Designing a minibinder against UPF0235 protein EYO32_09865

A phenylalanine on a strand near the N-terminus is the landmark of this site on EYO32_09865, a UPF0235 protein from Rhodospirillales. The starting binder, an 80-residue helical protein, laid its second helix across that ring and the neighboring target helix. All structures and binding changes here were computed, and none was measured at the bench.

Target sequence: MVAPSNLFYIVNDKFRVIVRLTPKASQNSIVSLAHETDGSVVIKTSVTATPEAGKANTALLKLLATEWKLPKSSLSIIKGATTRRKIIEIAKDRQIVEPVLTAWIKRRANKNVYLER

Starting binder: SHPSAPEMIARRARRMRREGASKSDILTFLRLNVLAYYVALRAALREEGGEEEEAEERAERLARRYWRYLERTYREIAAE

Modelled complex:
């Protein structure tokens, strides 16, 4: 089980991200961001691949790498390999990854809420 | 039973400080997670079927409250 945490966090100078994966879906997509009952925020994802033999996990890493324009080899599942809720670590320097994730979340927000009023 | 989202973010920020993270890194961490919270809340409120403008306004209001709390946390960290 993955402990409650923030969507994005840093351990040993590497970003970690929480995702929830739905295998056997109709399409490969980053569906939304969602609150979990434990207070965590996760990225909801879906892939068409089946869960067997790590196929869904491989498809998930490819989906995220494409979305963030990061090398697939820099992404790994460090917890939750056999569960829907997973922790992904990005094994690139934080200074390289930070602007990527910042631009990504700002685009999804389509608003800079903490700078208004 | 479990800490609220802003409390969890604040606890992580203080841990980052104890582990040597820079003040700017902590500020970035706080901003990223407040934005993530806003996006997730907006999506949830839209799924409830209310008016989109009302859902966005409510999500923004709650996210601004969380940011005010976390900005206080940042100021405490920056003052040390």
């Amino acid at each position: 089980m993955v402990a409650p945490s923030n969507l994005f966090y840093i351990v040993n100078d590497k970003f970690r991200v929480i995702v929830r994966l739905t295998p056997k879906a109709s399409q490969n997509s980053i569906v939304s961001l969602a609150h979990e009952t434990d207070g965590s925020v996760v990225i909801k994802t879906s892939v068409t691949a089946t869960p067997e033999a790590g196929k869904a996990n491989t498809a998930l890493l490819k989906l995220l790498a494409t979305e963030w324009k990061l090398p697939k080899s820099s992404l790994s599942i460090i917890k939750g390999a056999t569960t829907r809720r997973k922790i992904i670590e990005i094994a690139k320097d934080r200074q390289i990854v930070e602007p990527v994730l910042t631009a990504w979340i700002k685009r999804r927000a389509n608003k800079n809420v903490y700078l208004e009023r | 039973s479990h800490p609220s989202a802003p409390e969890m973010i604040a606890r992580r920020a203080r841990r980052m400080r104890r582990e040597g993270a820079s003040k700017s890194d902590i500020l970035t961490f706080l901003r990223l997670n407040v934005l993530a919270y806003y996006v997730a809340l907006r999506a949830a409120l839209r799924e409830e079927g209310g008016e989109e403008e009302e859902a966005e306004e409510r999500a923004e209001r709650l996210a601004r409250r969380y940011w005010r709390y976390l900005e206080r946390t940042y100021r405490e960290i920056a003052a040390e």

Replacements were always in the binder, and each variant was built on and compared with the reference, meaning the best design up to that point.

Carrying M8R and D25A, the binder was predicted to hold the target about as well as the reference. In the first helix, M8 had rested on target P4 and S5, whereas arginine hydrogen-bonded to the backbone of target D38 and lay against G39. In the second helix, alanine still touched target R94 but gave up the aspartate's salt bridge. The separate effects could not be told apart, and the pair was dropped.

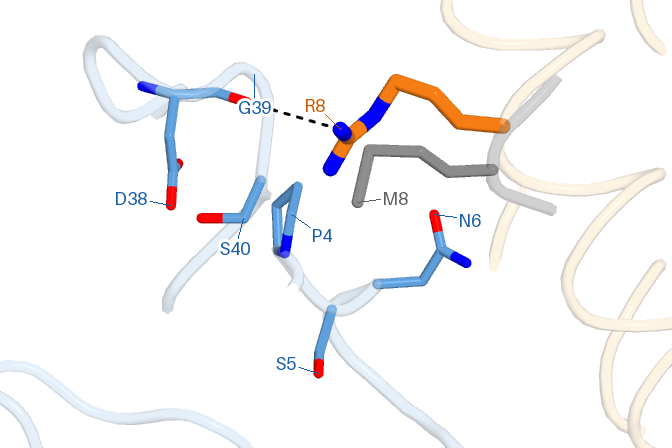
M8R near target P4, S5, D38 and G39, with the old side chain gray, the new one orange and target residues blue. Dashes in these pictures mark polar contacts in a single prediction; the discussion ignores those that don't recur across predictions.

For predicted binding, A40V was severely detrimental. A40, in the second helix, nestled among target L33, A34, H35 and V41, and valine kept all but V41. The branched side chain may have fitted this model poorly, but the contacts hardly explained so large a drop.

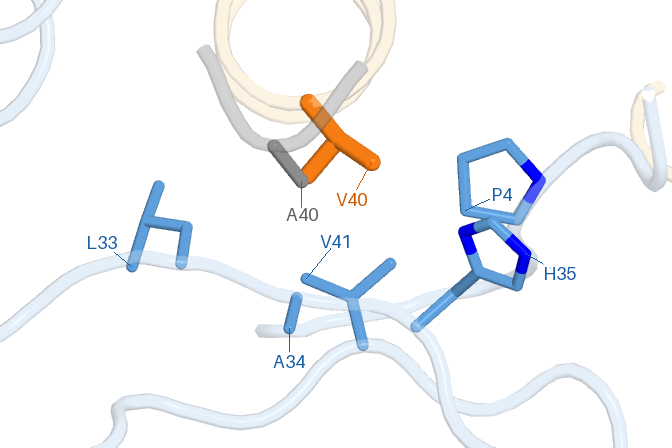
A40V with target L33, A34, H35 and V41.

Following A36L, the complex showed greatly impaired binding in the prediction. A36, one turn earlier, had sat against target L7. With leucine, the binder could not be placed reliably, so there were no new contacts to read. The likely inference was that this spot had room only for something small.

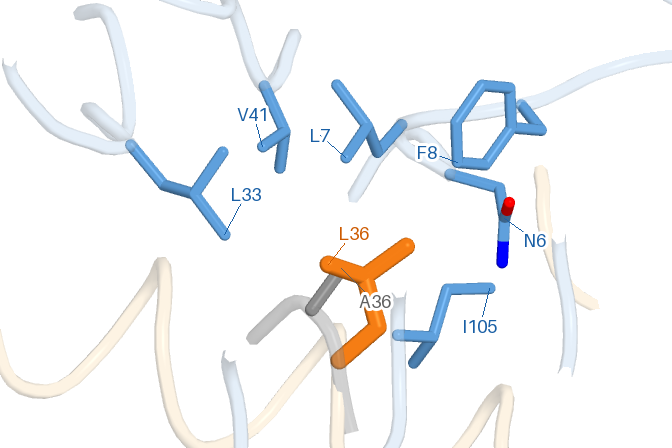
A36L with target L7, F8, L33 and V41.

For L35I, the computed call was worse. L35, on the second helix, touched target I105 and Y114, while isoleucine reached only I105. Branching closer to the backbone probably cost it the reach toward the target's C-terminal loop.

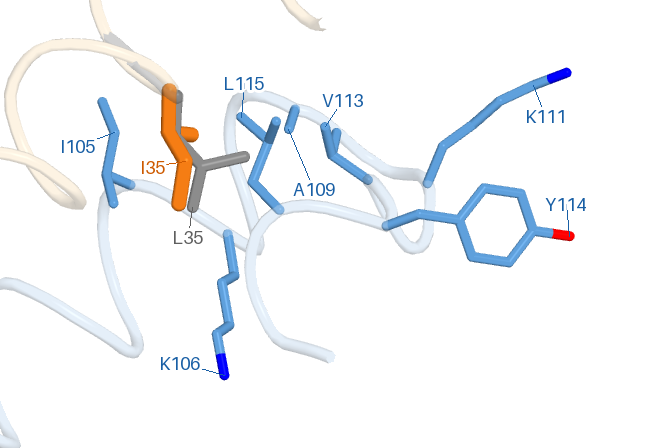
L35I with target I105, Y114 and L115.

Binding-wise, the variant with M8R and R12Q was predicted to be improved. R8 traded methionine's nonpolar contacts with target P4 and S5 for hydrogen bonds to S5 and the G39 backbone. Q12, a turn along, bonded to the backbone of target I10, where arginine had leaned on Y9. Polar side chains plausibly suited these exposed backbone groups, though neither replacement could be credited alone. Both entered the reference.

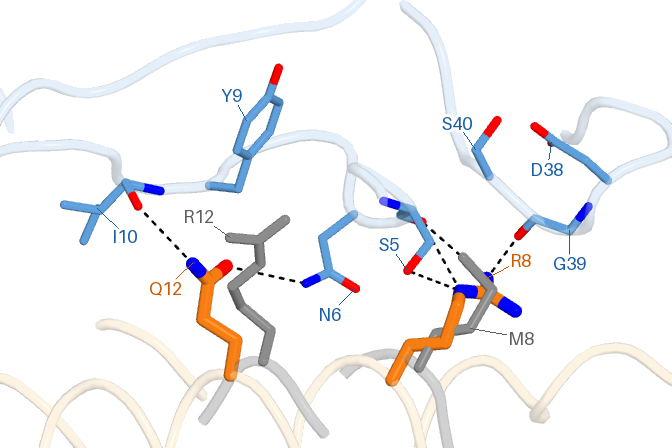
M8R and R12Q with target S5, Y9, I10 and G39.

With Q12Y and R42F, the modelled interaction was far weaker than that of the reference. Tyrosine lay against target Y9 but lost the bond to I10. R42, in the second helix, had hydrogen-bonded to the backbone of target R108 and A109 at the end of a helix, while phenylalanine merely grazed N110. Both rings displaced hydrogen bonds, and either could have been responsible.

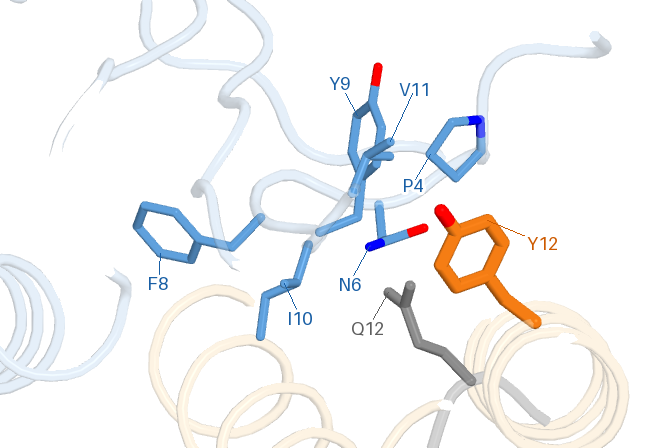
Q12Y with target F8, Y9 and I10.

A43E was detrimental to predicted binding. A43, further along the second helix, had only brushed target S32 and L33. Glutamate pressed against S32 and bonded to the L33 backbone, while binder R8 lost touch with target S5 and binder R31 with target L115. The added contacts perhaps came at the price of a shifted fit or a partly buried charge.

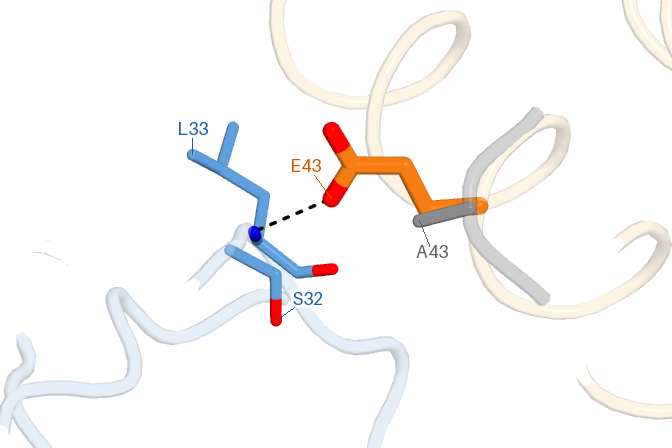
A43E with target S32 and L33.

After Y37E, the complex was predicted to bind better. Y37, in the second helix, had rested against target H35, and glutamate hydrogen-bonded to it instead. Histidine can donate a hydrogen bond to a carboxylate, which may have made this the better pairing. Binder R8, Q12 and F29 also gained contacts with target N6, although Q12 lost its bond to I10. E37 was carried forward.

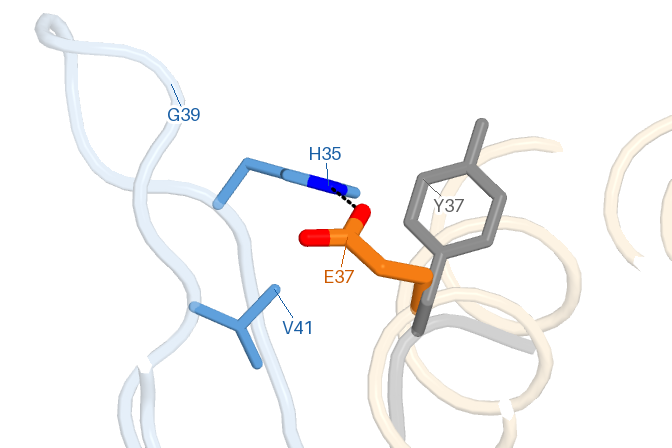
Y37E with target H35, G39 and V41.

On this new reference, the computed call for A40V was no difference. Alanine touched target L33, A34 and V41, and valine again lost V41, this time picking up H35. The earlier penalty therefore seemed to depend on the surroundings, possibly on the tyrosine then at binder position 37. Alanine stayed.

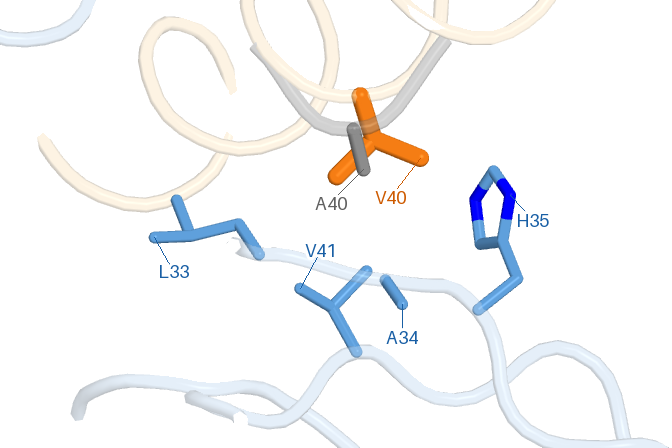
A40V with target L33, A34, H35 and V41.

In predicted binding, the F29N variant was essentially unchanged. The second-helix ring had covered target N6, F8 and Y9, whereas asparagine only skimmed F8, Y9 and I10. New contacts from the binder's N-terminal region, including a Q12 bond to the target F8 backbone, may have compensated. F29 was retained.

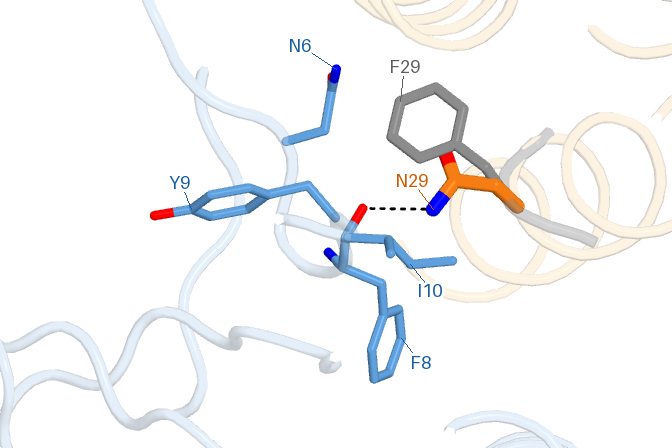
F29N with target N6, F8, Y9 and I10.

Bearing Y38F, the binder matched the reference in modelled binding. Both rings lay from the second helix onto target A109, suggesting that the hydroxyl contributed little. The tyrosine was left in place.

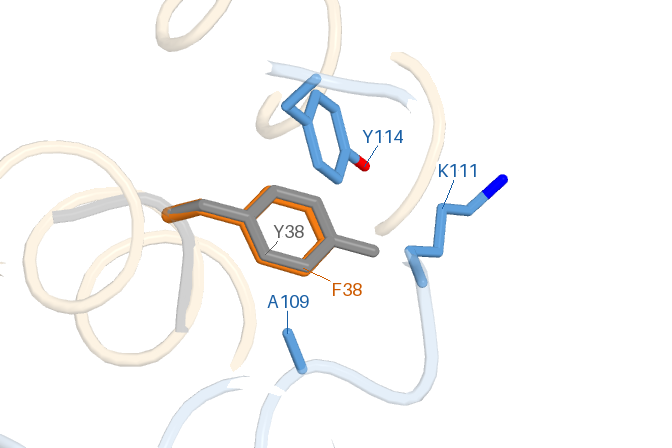
Y38F with target A109, K111 and Y114.

For binding, L32F was predicted to be detrimental. L32, in the middle of the second helix, filled a largely hydrophobic patch formed by target F8, F15 and T102. Phenylalanine kept these and added L101, but the binder's first helix lost contacts with target N6, Y9 and I10. The larger ring may have nudged the binder out of position.

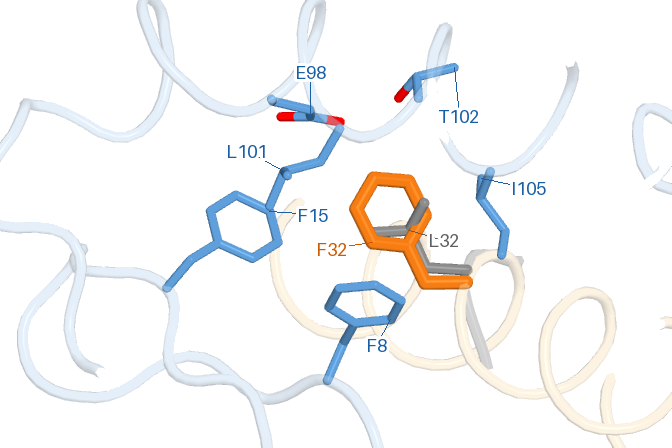
L32F with target F8, F15, L101 and T102.

Following E60N, computed binding was about the same. In this reference, E60 on the third helix only grazed target K111, and asparagine made similarly faint contact with V113. The charge appeared dispensable, and the replacement was not kept.

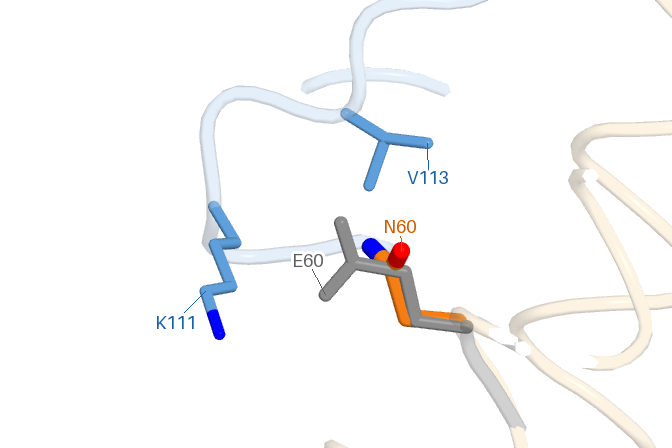
E60N with target K111 and V113.

The predicted call on H2L was no difference. H2, in the binder's N-terminal loop, had no persistent partner in this reference, and leucine settled against target D38. A greasy contact with an acidic loop residue presumably offered little, so histidine remained.

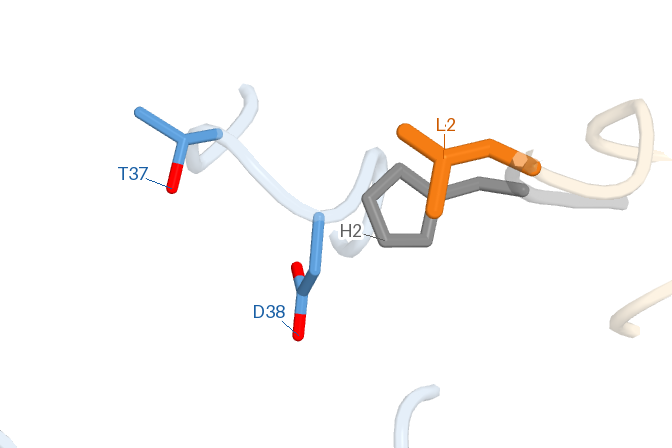
H2L with target T37 and D38.

Binding-wise, the variant with D25A alone was improved in the prediction. D25 formed a salt bridge with target R94 but also sat near the like charge of target D13. Alanine removed that repulsion and touched target I10 and R94, while binder S24 gained a hydrogen bond to R94. That trade probably helped, though the earlier neutral pairing with M8R suggested that context mattered. A25 joined the reference.

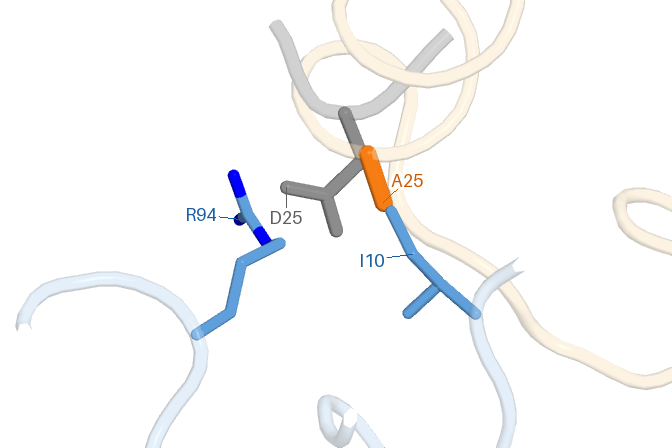
D25A with target I10 and R94.

Carrying L32F on this background, the binder was again predicted to interact more weakly than the reference. The ring added target E98 and L101 to leucine's contacts with F8, F15 and T102, yet binder R8 lost contacts with target N6 and S40. As before, extra bulk here seemed to disturb the first helix.

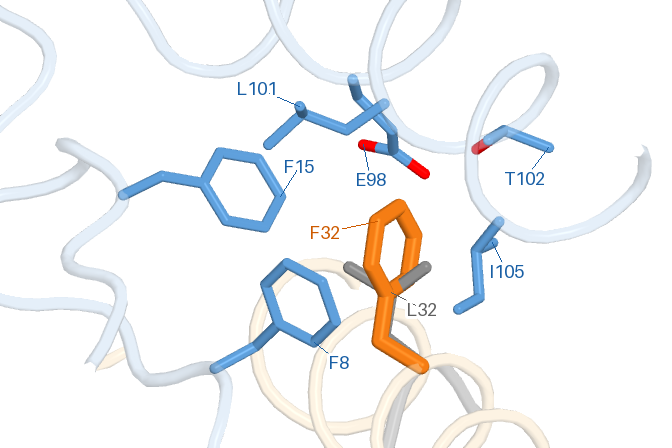
L32F with target F8, F15, E98, L101 and T102.

The best design overall combined M8R, R12Q, D25A and Y37E. Its interface was modelled with confidence, and its predicted binding was far better than the starting binder's.

Final binder: SHPSAPERIARQARRMRREGASKSAILTFLRLNVLAEYVALRAALREEGGEEEEAEERAERLARRYWRYLERTYREIAAE

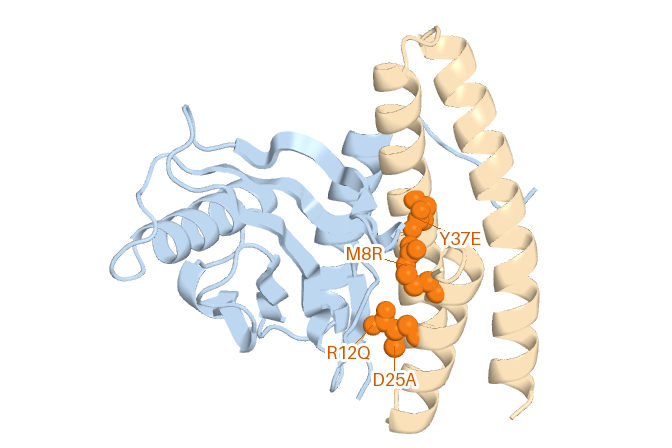
The final complex, with the target pale blue, the binder pale orange and side chains that differ from the start as orange spheres.

The predictions favored a closely fitted second helix, with leucine at binder 32 against target F8, F15 and T102, leucine at 35 against target I105, and alanine at 36 against target L7. Alanine was also the safer choice at 40 and 43. Around that core, they favored glutamate at 37 for target H35, a small uncharged residue at 25 between target I10 and R94, and the R8 and Q12 pair bonding to the target's N-terminal loop. Binder N33 and R42 hydrogen-bonded to target backbone in both the starting and final designs, though neither was tested alone. Binder positions 2, 29, 38 and 60 tolerated the replacements tried. The things to avoid were extra bulk at 32 or 36, isoleucine at 35, glutamate at 43, and aromatic rings at 12 and 42 together.